User: The target is the damage-inducible protein DinB from Fulvivirga.

Target sequence: MKKHFKDLMKYNDWANQRVLITYEEHAIEDDHLLTLFSHLISAQIVWLNRIKDLPTSPFPIWEQYKLRELRTMTMESSTNWLNYMDEHQFDTFEEMIFYKNSEEKRFESTIREIVTHMVNHSTYHRGQIALALKAKNIEPPVTDFIAYRRLK

Starting binder: MKYFGILTQRIYEEYSKNPDAPYEYMKNRVKRKGKPFSKSEIEFLKFFVEDNFDKFTDEQREFFLSLLKKLL

Structure prediction before any mutation:
Amino acid sequence: MKKHFKDLMKYNDWANQRVLITYEEHAIEDDHLLTLFSHLISAQIVWLNRIKDLPTSPFPIWEQYKLRELRTMTMESSTNWLNYMDEHQFDTFEEMIFYKNSEEKRFESTIREIVTHMVNHSTYHRGQIALALKAKNIEPPVTDFIAYRRLK
Amino acid sequence: MKYFGILTQRIYEEYSKNPDAPYEYMKNRVKRKGKPFSKSEIEFLKFFVEDNFDKFTDEQREFFLSLLKKLL
């Protein structure tokens, strides 16, 4: 189970890197494209902060960041997630995390559910990014999980 | 002055604006048995307490100093 979630996190990082590279190659300044990727990365940051019992208010989930900031935030978030996965034993994945959403409503989820949701959420928004890139005549990067696996 | 990477620095700056929040978070963090503080967490705490000591209530000062004493 831990190996599977570490592999999923490595996939998610690879997929986000491909999006970041595409944005950099085309010097993306489009508000919609920047908002989608900013939201994807902010959500990723917020979920790890919830697991670590750190504040989420510094990372509003719909704040738009410029491309240079996005590069730094993406790299640091990926490093933080991979370090977290390396530092924790498999059995901690069933630990219940208590958190609040932006409306101050209280929820609980296991770490396993949070990791699964974060990867699925990122995949969902990368799909929106691919569509928005194509609408601007930019070839979207291939980010399918199975494409990642075939590179081995 | 930046002490940390961009994500940690944003947390540090937010906590420095309102020390009640980090006080409550740290109290809860201590309650979670079996979770030792990492070197980086200890370093963050040292800087935070040094920089913000004047902003703390007496209760907060006592808590943070006692915690640092145990960790160092």

Model: All structures and outcomes here are computed predictions rather than measurements, so real binding may differ.

User: What do I6E, R10W and E14R do to the binder?

Model: This variant is inferior by the score. In the starting binder, Ile6 rests against the target's Thr72, Met73 and Glu76, Arg10 pairs with its Glu63, and Glu14 hydrogen-bonds to its Ser57. The variant cannot be placed reliably, and no single replacement can be blamed.

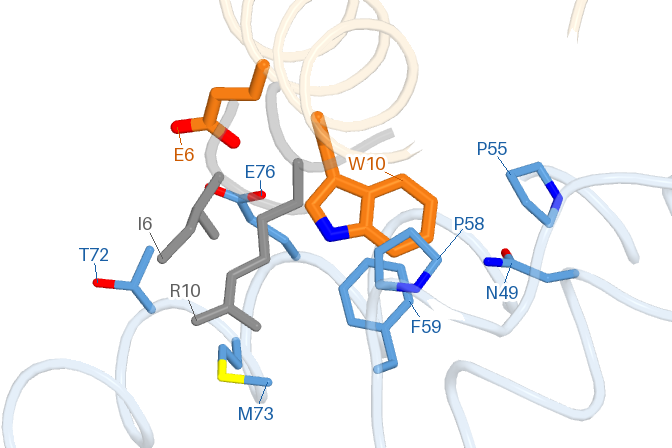
R10W and I6E overlaid on the earlier pose, with old side chains gray, new ones orange and target residues, including Phe59 and Met73, blue. The close-ups each come from a single predicted structure, whose polar contacts are dashed; only those that persist from model to model count as bonds in the text.

User: And R10W alone?

Model: By the score, it too is inferior. Besides its salt bridge, binder Arg10 hydrogen-bonds to the target's Tyr65 and Pro58 backbone and lies against Phe59. Tryptophan lacks that charge and flexibility, which may be why no dependable pose emerges.

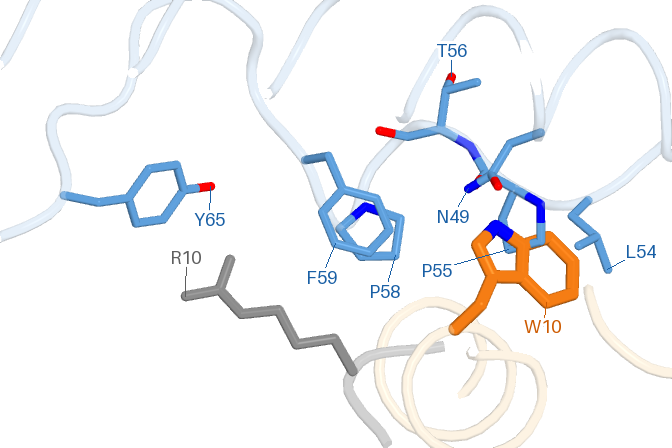
R10W overlaid on the earlier pose, near target Pro58, Phe59 and Tyr65.

User: What about Y15H?

Model: It is inferior by the score. Binder Tyr15 leans on Pro55 in a target loop. Histidine, smaller and more polar, probably covers proline less well, though the variant's placement is uncertain.

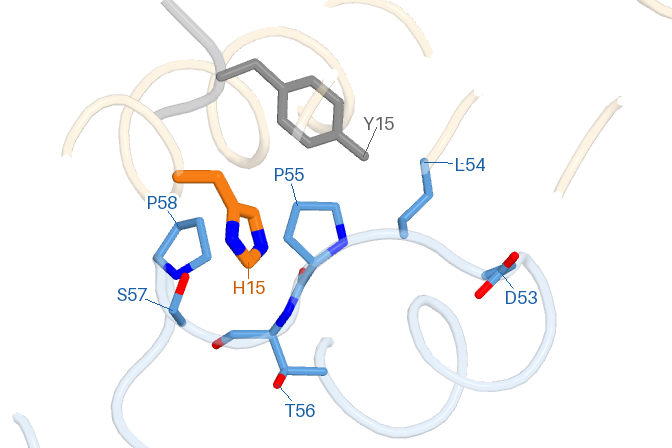
Y15H overlaid on the earlier pose, near target Leu54 and Pro55.

User: How do L7F, Y25R and K35Q fare together?

Model: They are about level by the score, so the starting binder remains the parent sequence. Binder Leu7 sits among the target's Ile45, Phe59, Met73, Glu76 and Ser77; phenylalanine trades Ser77 for Ile41. Binder Arg25 turns tyrosine's packing against target Asp53 into a salt bridge, and Gln35 hydrogen-bonds to target Tyr84, His88 and Glu95. Binder Ile6 loses some packing, perhaps offsetting these gains.

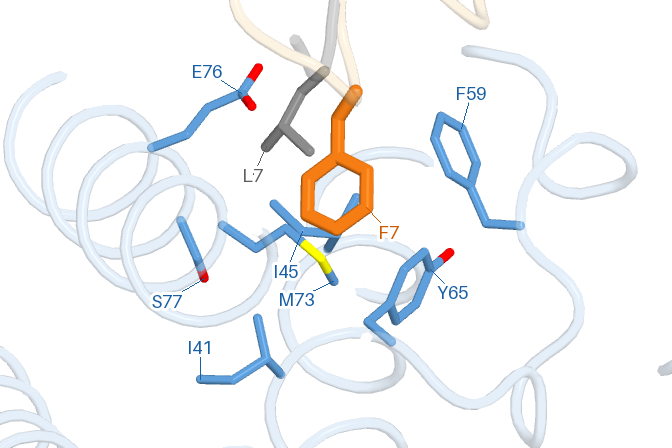
L7F among target Ile41, Ile45, Phe59 and Met73.

User: What happens with L7H?

Model: The result is inferior by the score, with no trustworthy pose. The target's Ile45, Phe59 and Met73 give binder Leu7 a hydrophobic pocket, where burying a polar ring is likely to be costly.

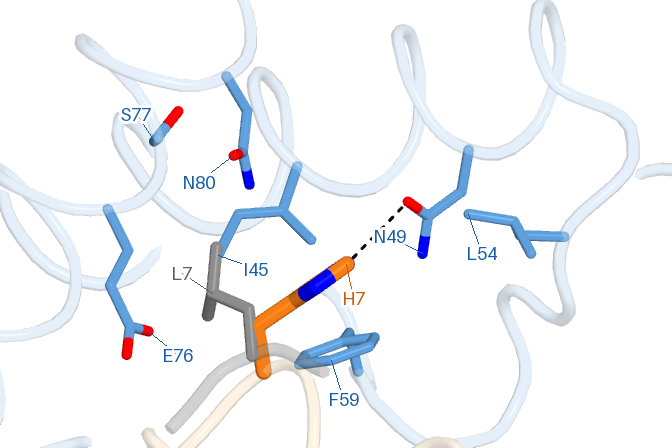
L7H near target Ile45, Phe59 and Glu76.

User: And R10F?

Model: This replacement is inferior by the score and leaves the pose unresolved. Like tryptophan, phenylalanine cannot reproduce binder Arg10's salt bridge to target Glu63, suggesting that an aromatic ring is a poor substitute for positive charge here.

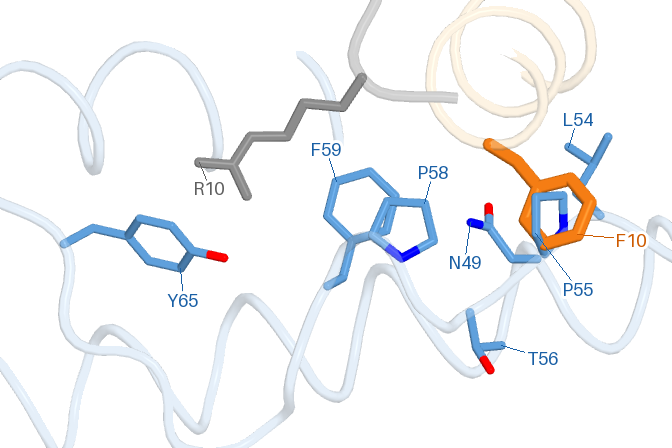
R10F overlaid on the earlier pose, near target Phe59 and Tyr65.

User: What comes of L7A, I11F and R32L?

Model: The combination is inferior by the score. Alanine would underfill binder Leu7's pocket, and phenylalanine might crowd target Pro55 and Phe59, where binder Ile11 fits. Binder Arg32 only grazes target Asp53. No reliable pose supports either explanation, and the effects cannot be separated.

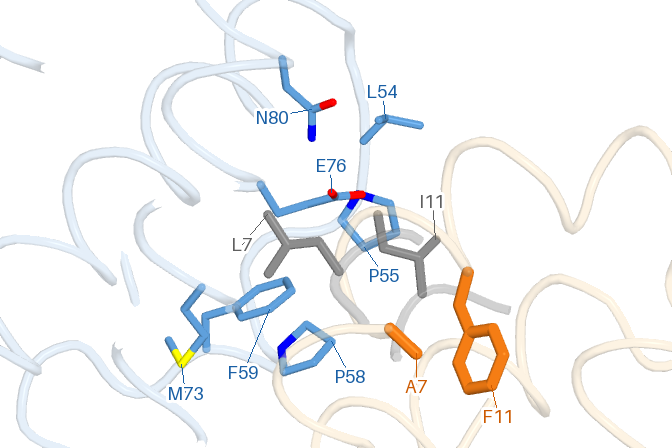
L7A and I11F near target Pro55, Phe59 and Met73.

User: How about R10E, Y25E and N28E?

Model: By the score this variant is inferior, and its placement is unclear. Binder Arg10 faces target Glu63 and Tyr25 touches target Asp53, so glutamates could be repelled at both sites. Binder Asn28 has no stable contact to lose.

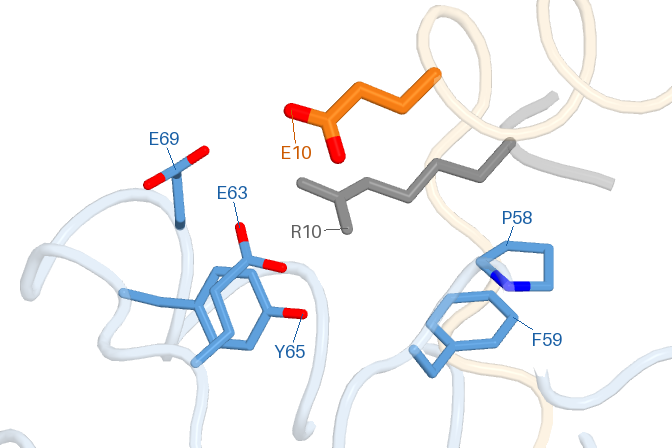
R10E overlaid on the earlier pose, near target Glu63, Tyr65 and Glu69.

User: What does E14Y do?

Model: It is superior by the score and becomes the parent sequence. Binder Glu14 hydrogen-bonds to target Ser57 and touches Pro58. Tyrosine gives up that bond but spans both target prolines, Pro55 and Pro58. Aromatic faces stack well on proline rings, which plausibly outweighs the lost bond and binder Ile6's lost packing against target Glu76.

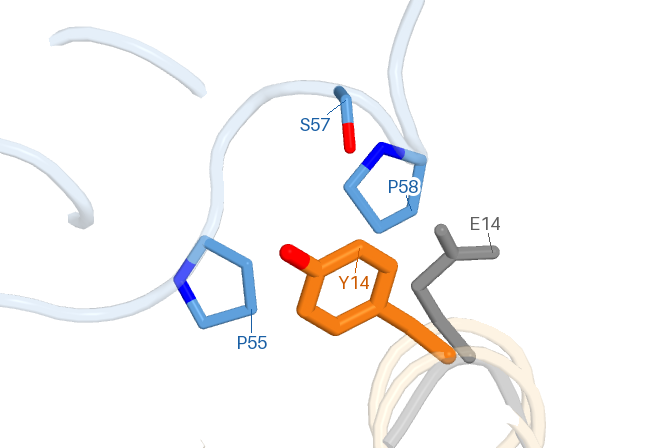
E14Y beside target Pro55, Ser57 and Pro58.

User: And Y15F?

Model: The score is essentially unchanged, so the parent sequence keeps Tyr15. Either ring rests on target Pro55, suggesting that the hydroxyl is dispensable. A salt bridge appears between binder Lys35 and target Glu95 without evident benefit.

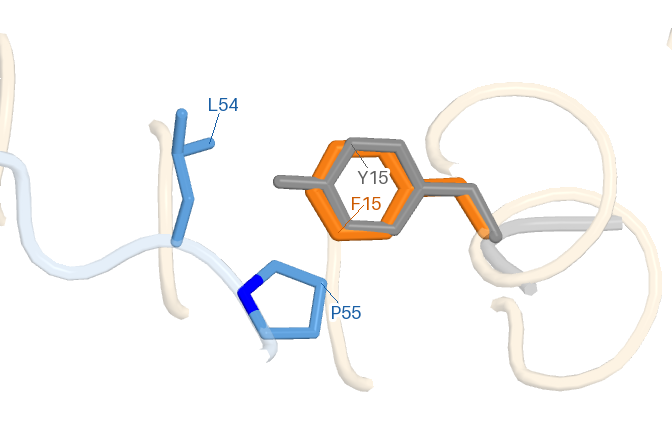
Y15F beside target Leu54 and Pro55.

User: What is the effect of I6S?

Model: It is inferior by the score. Serine retains the backbone hydrogen bond to target Glu76 but loses isoleucine's packing against Thr72 and Met73. Neighbouring binder Leu7 also loses touch with target Met73, so nonpolar bulk at position 6 seems to help seat this end of the helix.

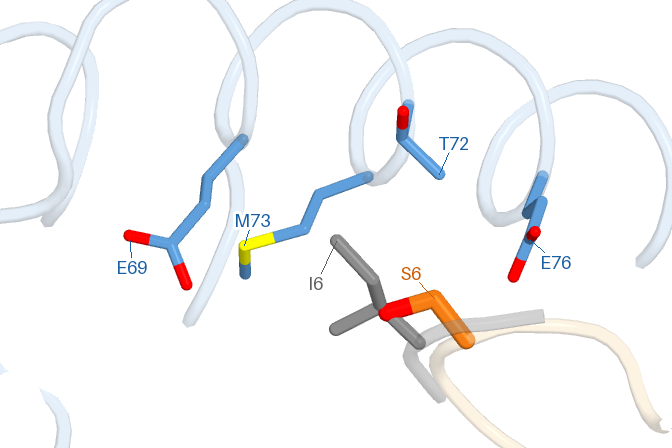
I6S near target Thr72, Met73 and Glu76.

User: How does N28R fare?

Model: Superior by the score, it is carried forward alongside E14Y. Asn28, on the binder's second helix, makes no lasting contact, whereas the longer, positive arginine forms a salt bridge with target Asp53. That pairing probably helps, as may added packing of binder Ile6 against target Glu76 and binder Ile11 against target Leu54.

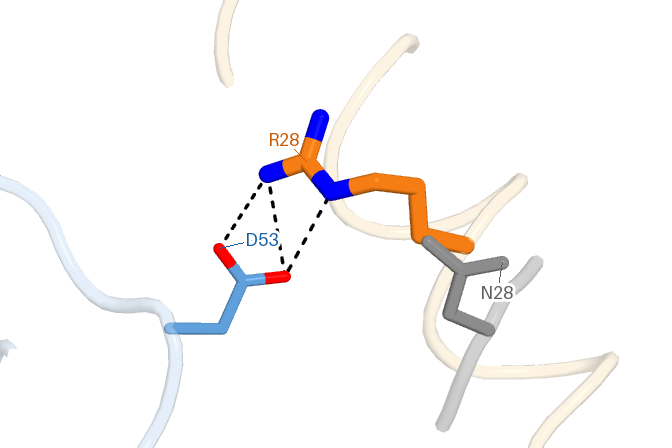
N28R beside target Asp53.

User: What about L7P, R10E and Y14D?

Model: This variant is far inferior by the score and has no credible pose. Proline may distort the binder's first helix where leucine fills the pocket, glutamate reverses the charge facing target Glu63, and aspartate removes the ring covering the target prolines. Any of them could contribute.

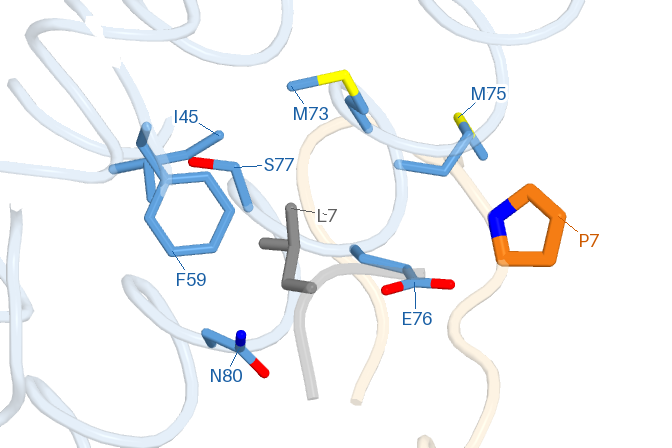
L7P overlaid on the earlier pose, near target Ile45, Phe59 and Met73.

User: And R10K?

Model: It is comparable by the score, and the binder keeps Arg10. Lysine loses arginine's bonds to target Pro58, Glu63 and Tyr65, but still lies against Phe59 and pairs with Glu69 instead. Given the tryptophan and phenylalanine results, a flexible positive side chain appears to matter more than its exact partners.

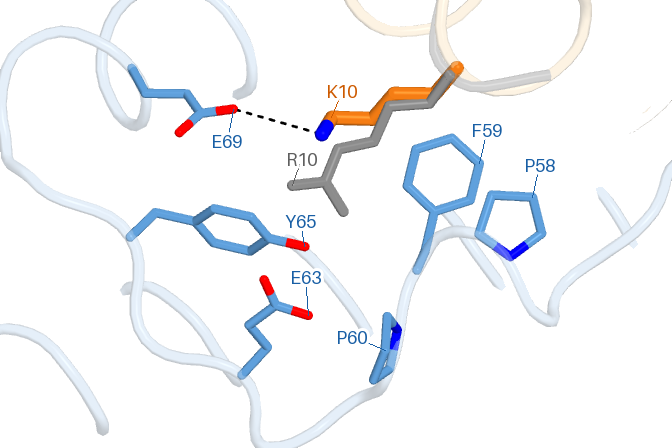
R10K near target Phe59, Glu63 and Glu69.

User: What do Y15F, A21E and P22F do together?

Model: The variant is superior by the score, and all three enter the parent sequence. Binder Phe15 touches target Leu54 as well as Pro55, while binder Ile11 loses Leu54, and binder Lys35 pairs with target Glu95. Positions 21 and 22, in the binder's second helix, make no consistent target contact before or after. Y15F alone is neutral in an earlier parent sequence, so the contacts do not clearly explain the gain.

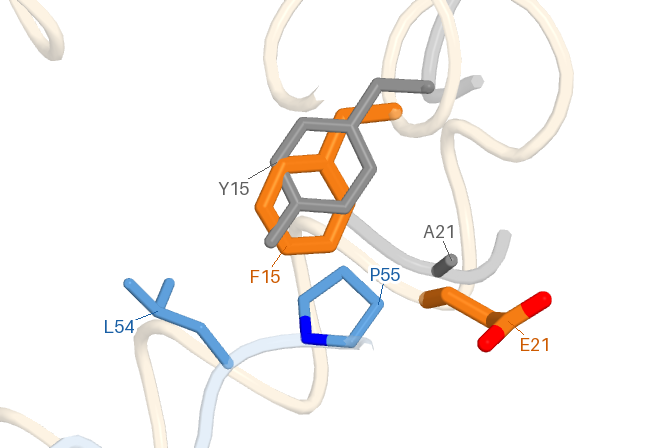
Y15F and A21E, with target Leu54 and Pro55.

User: How about L7F, Y25W and R28H?

Model: By the score, this set is far inferior. Binder Phe7 lacks leucine's contacts with target Met73 and Ser77, and binder Ile6 loses its packing and backbone bond to target Glu76. Binder Trp25 keeps tyrosine's packing, now against target Asp53 and Leu54, and adds bonds to the target backbone, but binder His28 drops the Asp53 salt bridge. Since L7F also occurs in a neutral variant, the cause may lie in its companions or the combination.

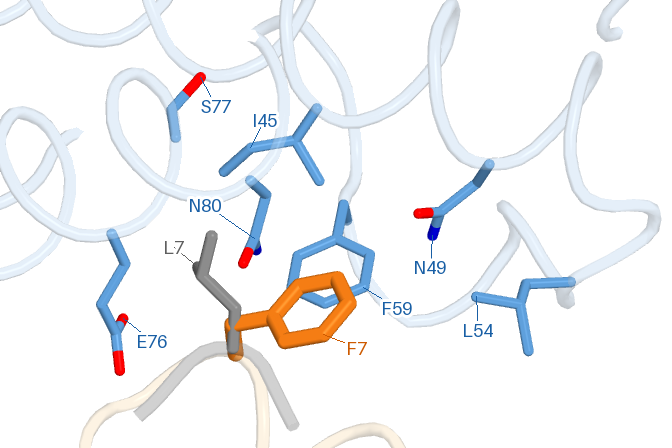
L7F near target Ile45, Phe59 and Glu76.

User: What happens with R32Q?

Model: It roughly ties by the score and is not kept. In this parent sequence, Arg32 on a binder loop forms a salt bridge with target Glu95, while glutamine merely brushes target Asp53. That bridge apparently contributes little.

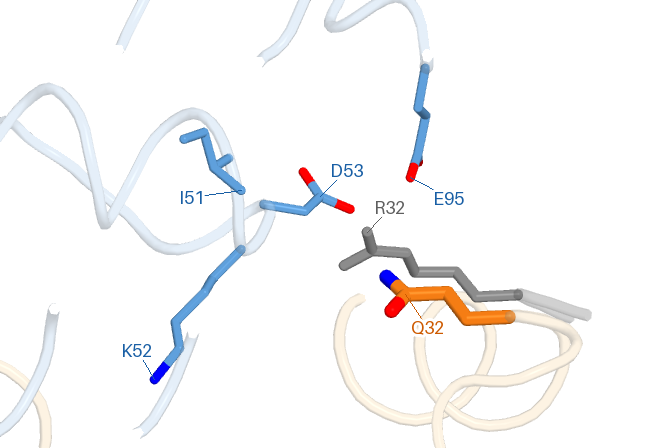
R32Q near target Asp53 and Glu95.

User: And F15M, Y25N and K35R?

Model: Together they are inferior by the score. Binder Met15 keeps target Pro55 but loses Leu54, and binder Asn25 exchanges tyrosine's packing for a hydrogen bond to the backbone of target Asp53. Binder Arg35 pairs with Asp53 instead of target Glu95. The new polar contacts seem not to compensate for the lost aromatic packing, though no replacement is isolated.

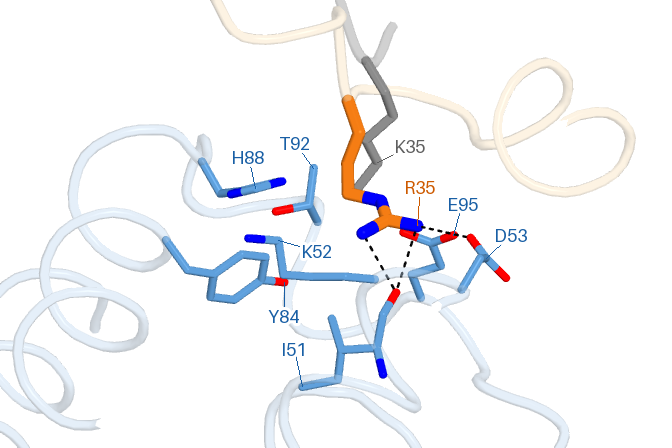
K35R near target Ile51, Asp53, His88 and Glu95.

User: What does R28E do?

Model: It is inferior by the score. Binder Arg28's salt bridge to target Asp53 disappears, and glutamate finds no stable partner. Binder Ile6 also loses packing against target Glu76. Together with N28R, this suggests that positive charge suits position 28.

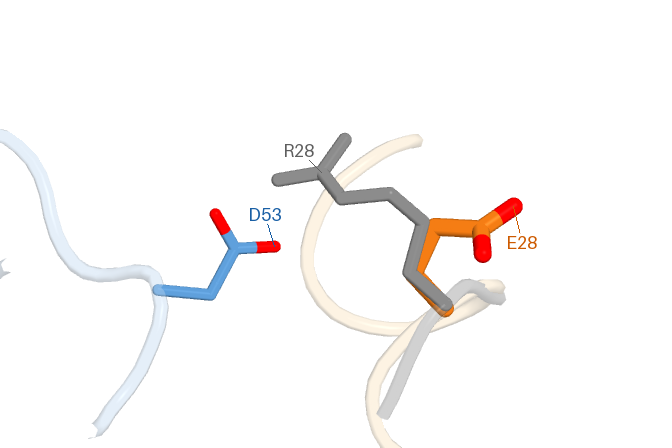
R28E beside target Asp53.

User: Which design comes out best overall?

Model: The one carrying E14Y, Y15F, A21E, P22F and N28R is far superior to the start by the score, and its interface is predicted with confidence.

Final binder: MKYFGILTQRIYEYFSKNPDEFYEYMKRRVKRKGKPFSKSEIEFLKFFVEDNFDKFTDEQREFFLSLLKKLL

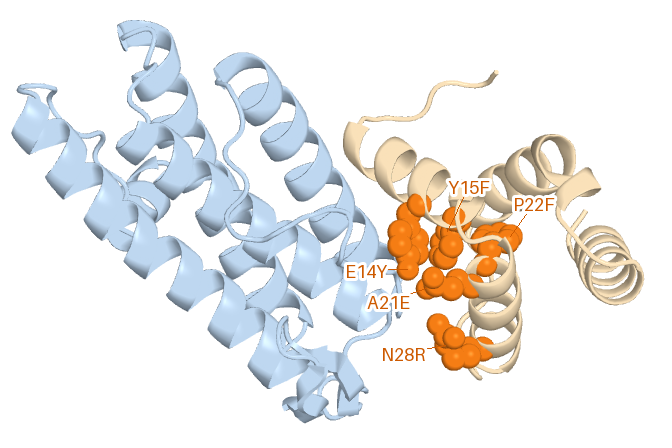
The final complex, with the target pale blue, the binder pale orange and side chains that differ from the start as orange spheres.

User: What does this target want from a binder?

Model: The predictions favor an interface carried by the binder's first helix. Nonpolar Ile6, Leu7 and Ile11 cover the target surface around Ile45, Phe59 and Met73. Binder position 10 calls for arginine or lysine, able to reach target Glu63 or Glu69. Aromatic rings at binder positions 14, 15 and probably 25 suit the target loop from Asp53 to Pro58, and arginine at 28 complements its Asp53. Salt bridges to target Glu95 seem less important.

The predictions disfavor serine at binder position 6, histidine at 7 or 15, aromatic rings at 10 and glutamate at 28. Alanine or proline at 7 and acidic residues at 10 or 25 also look best avoided, though that evidence comes only from combined replacements.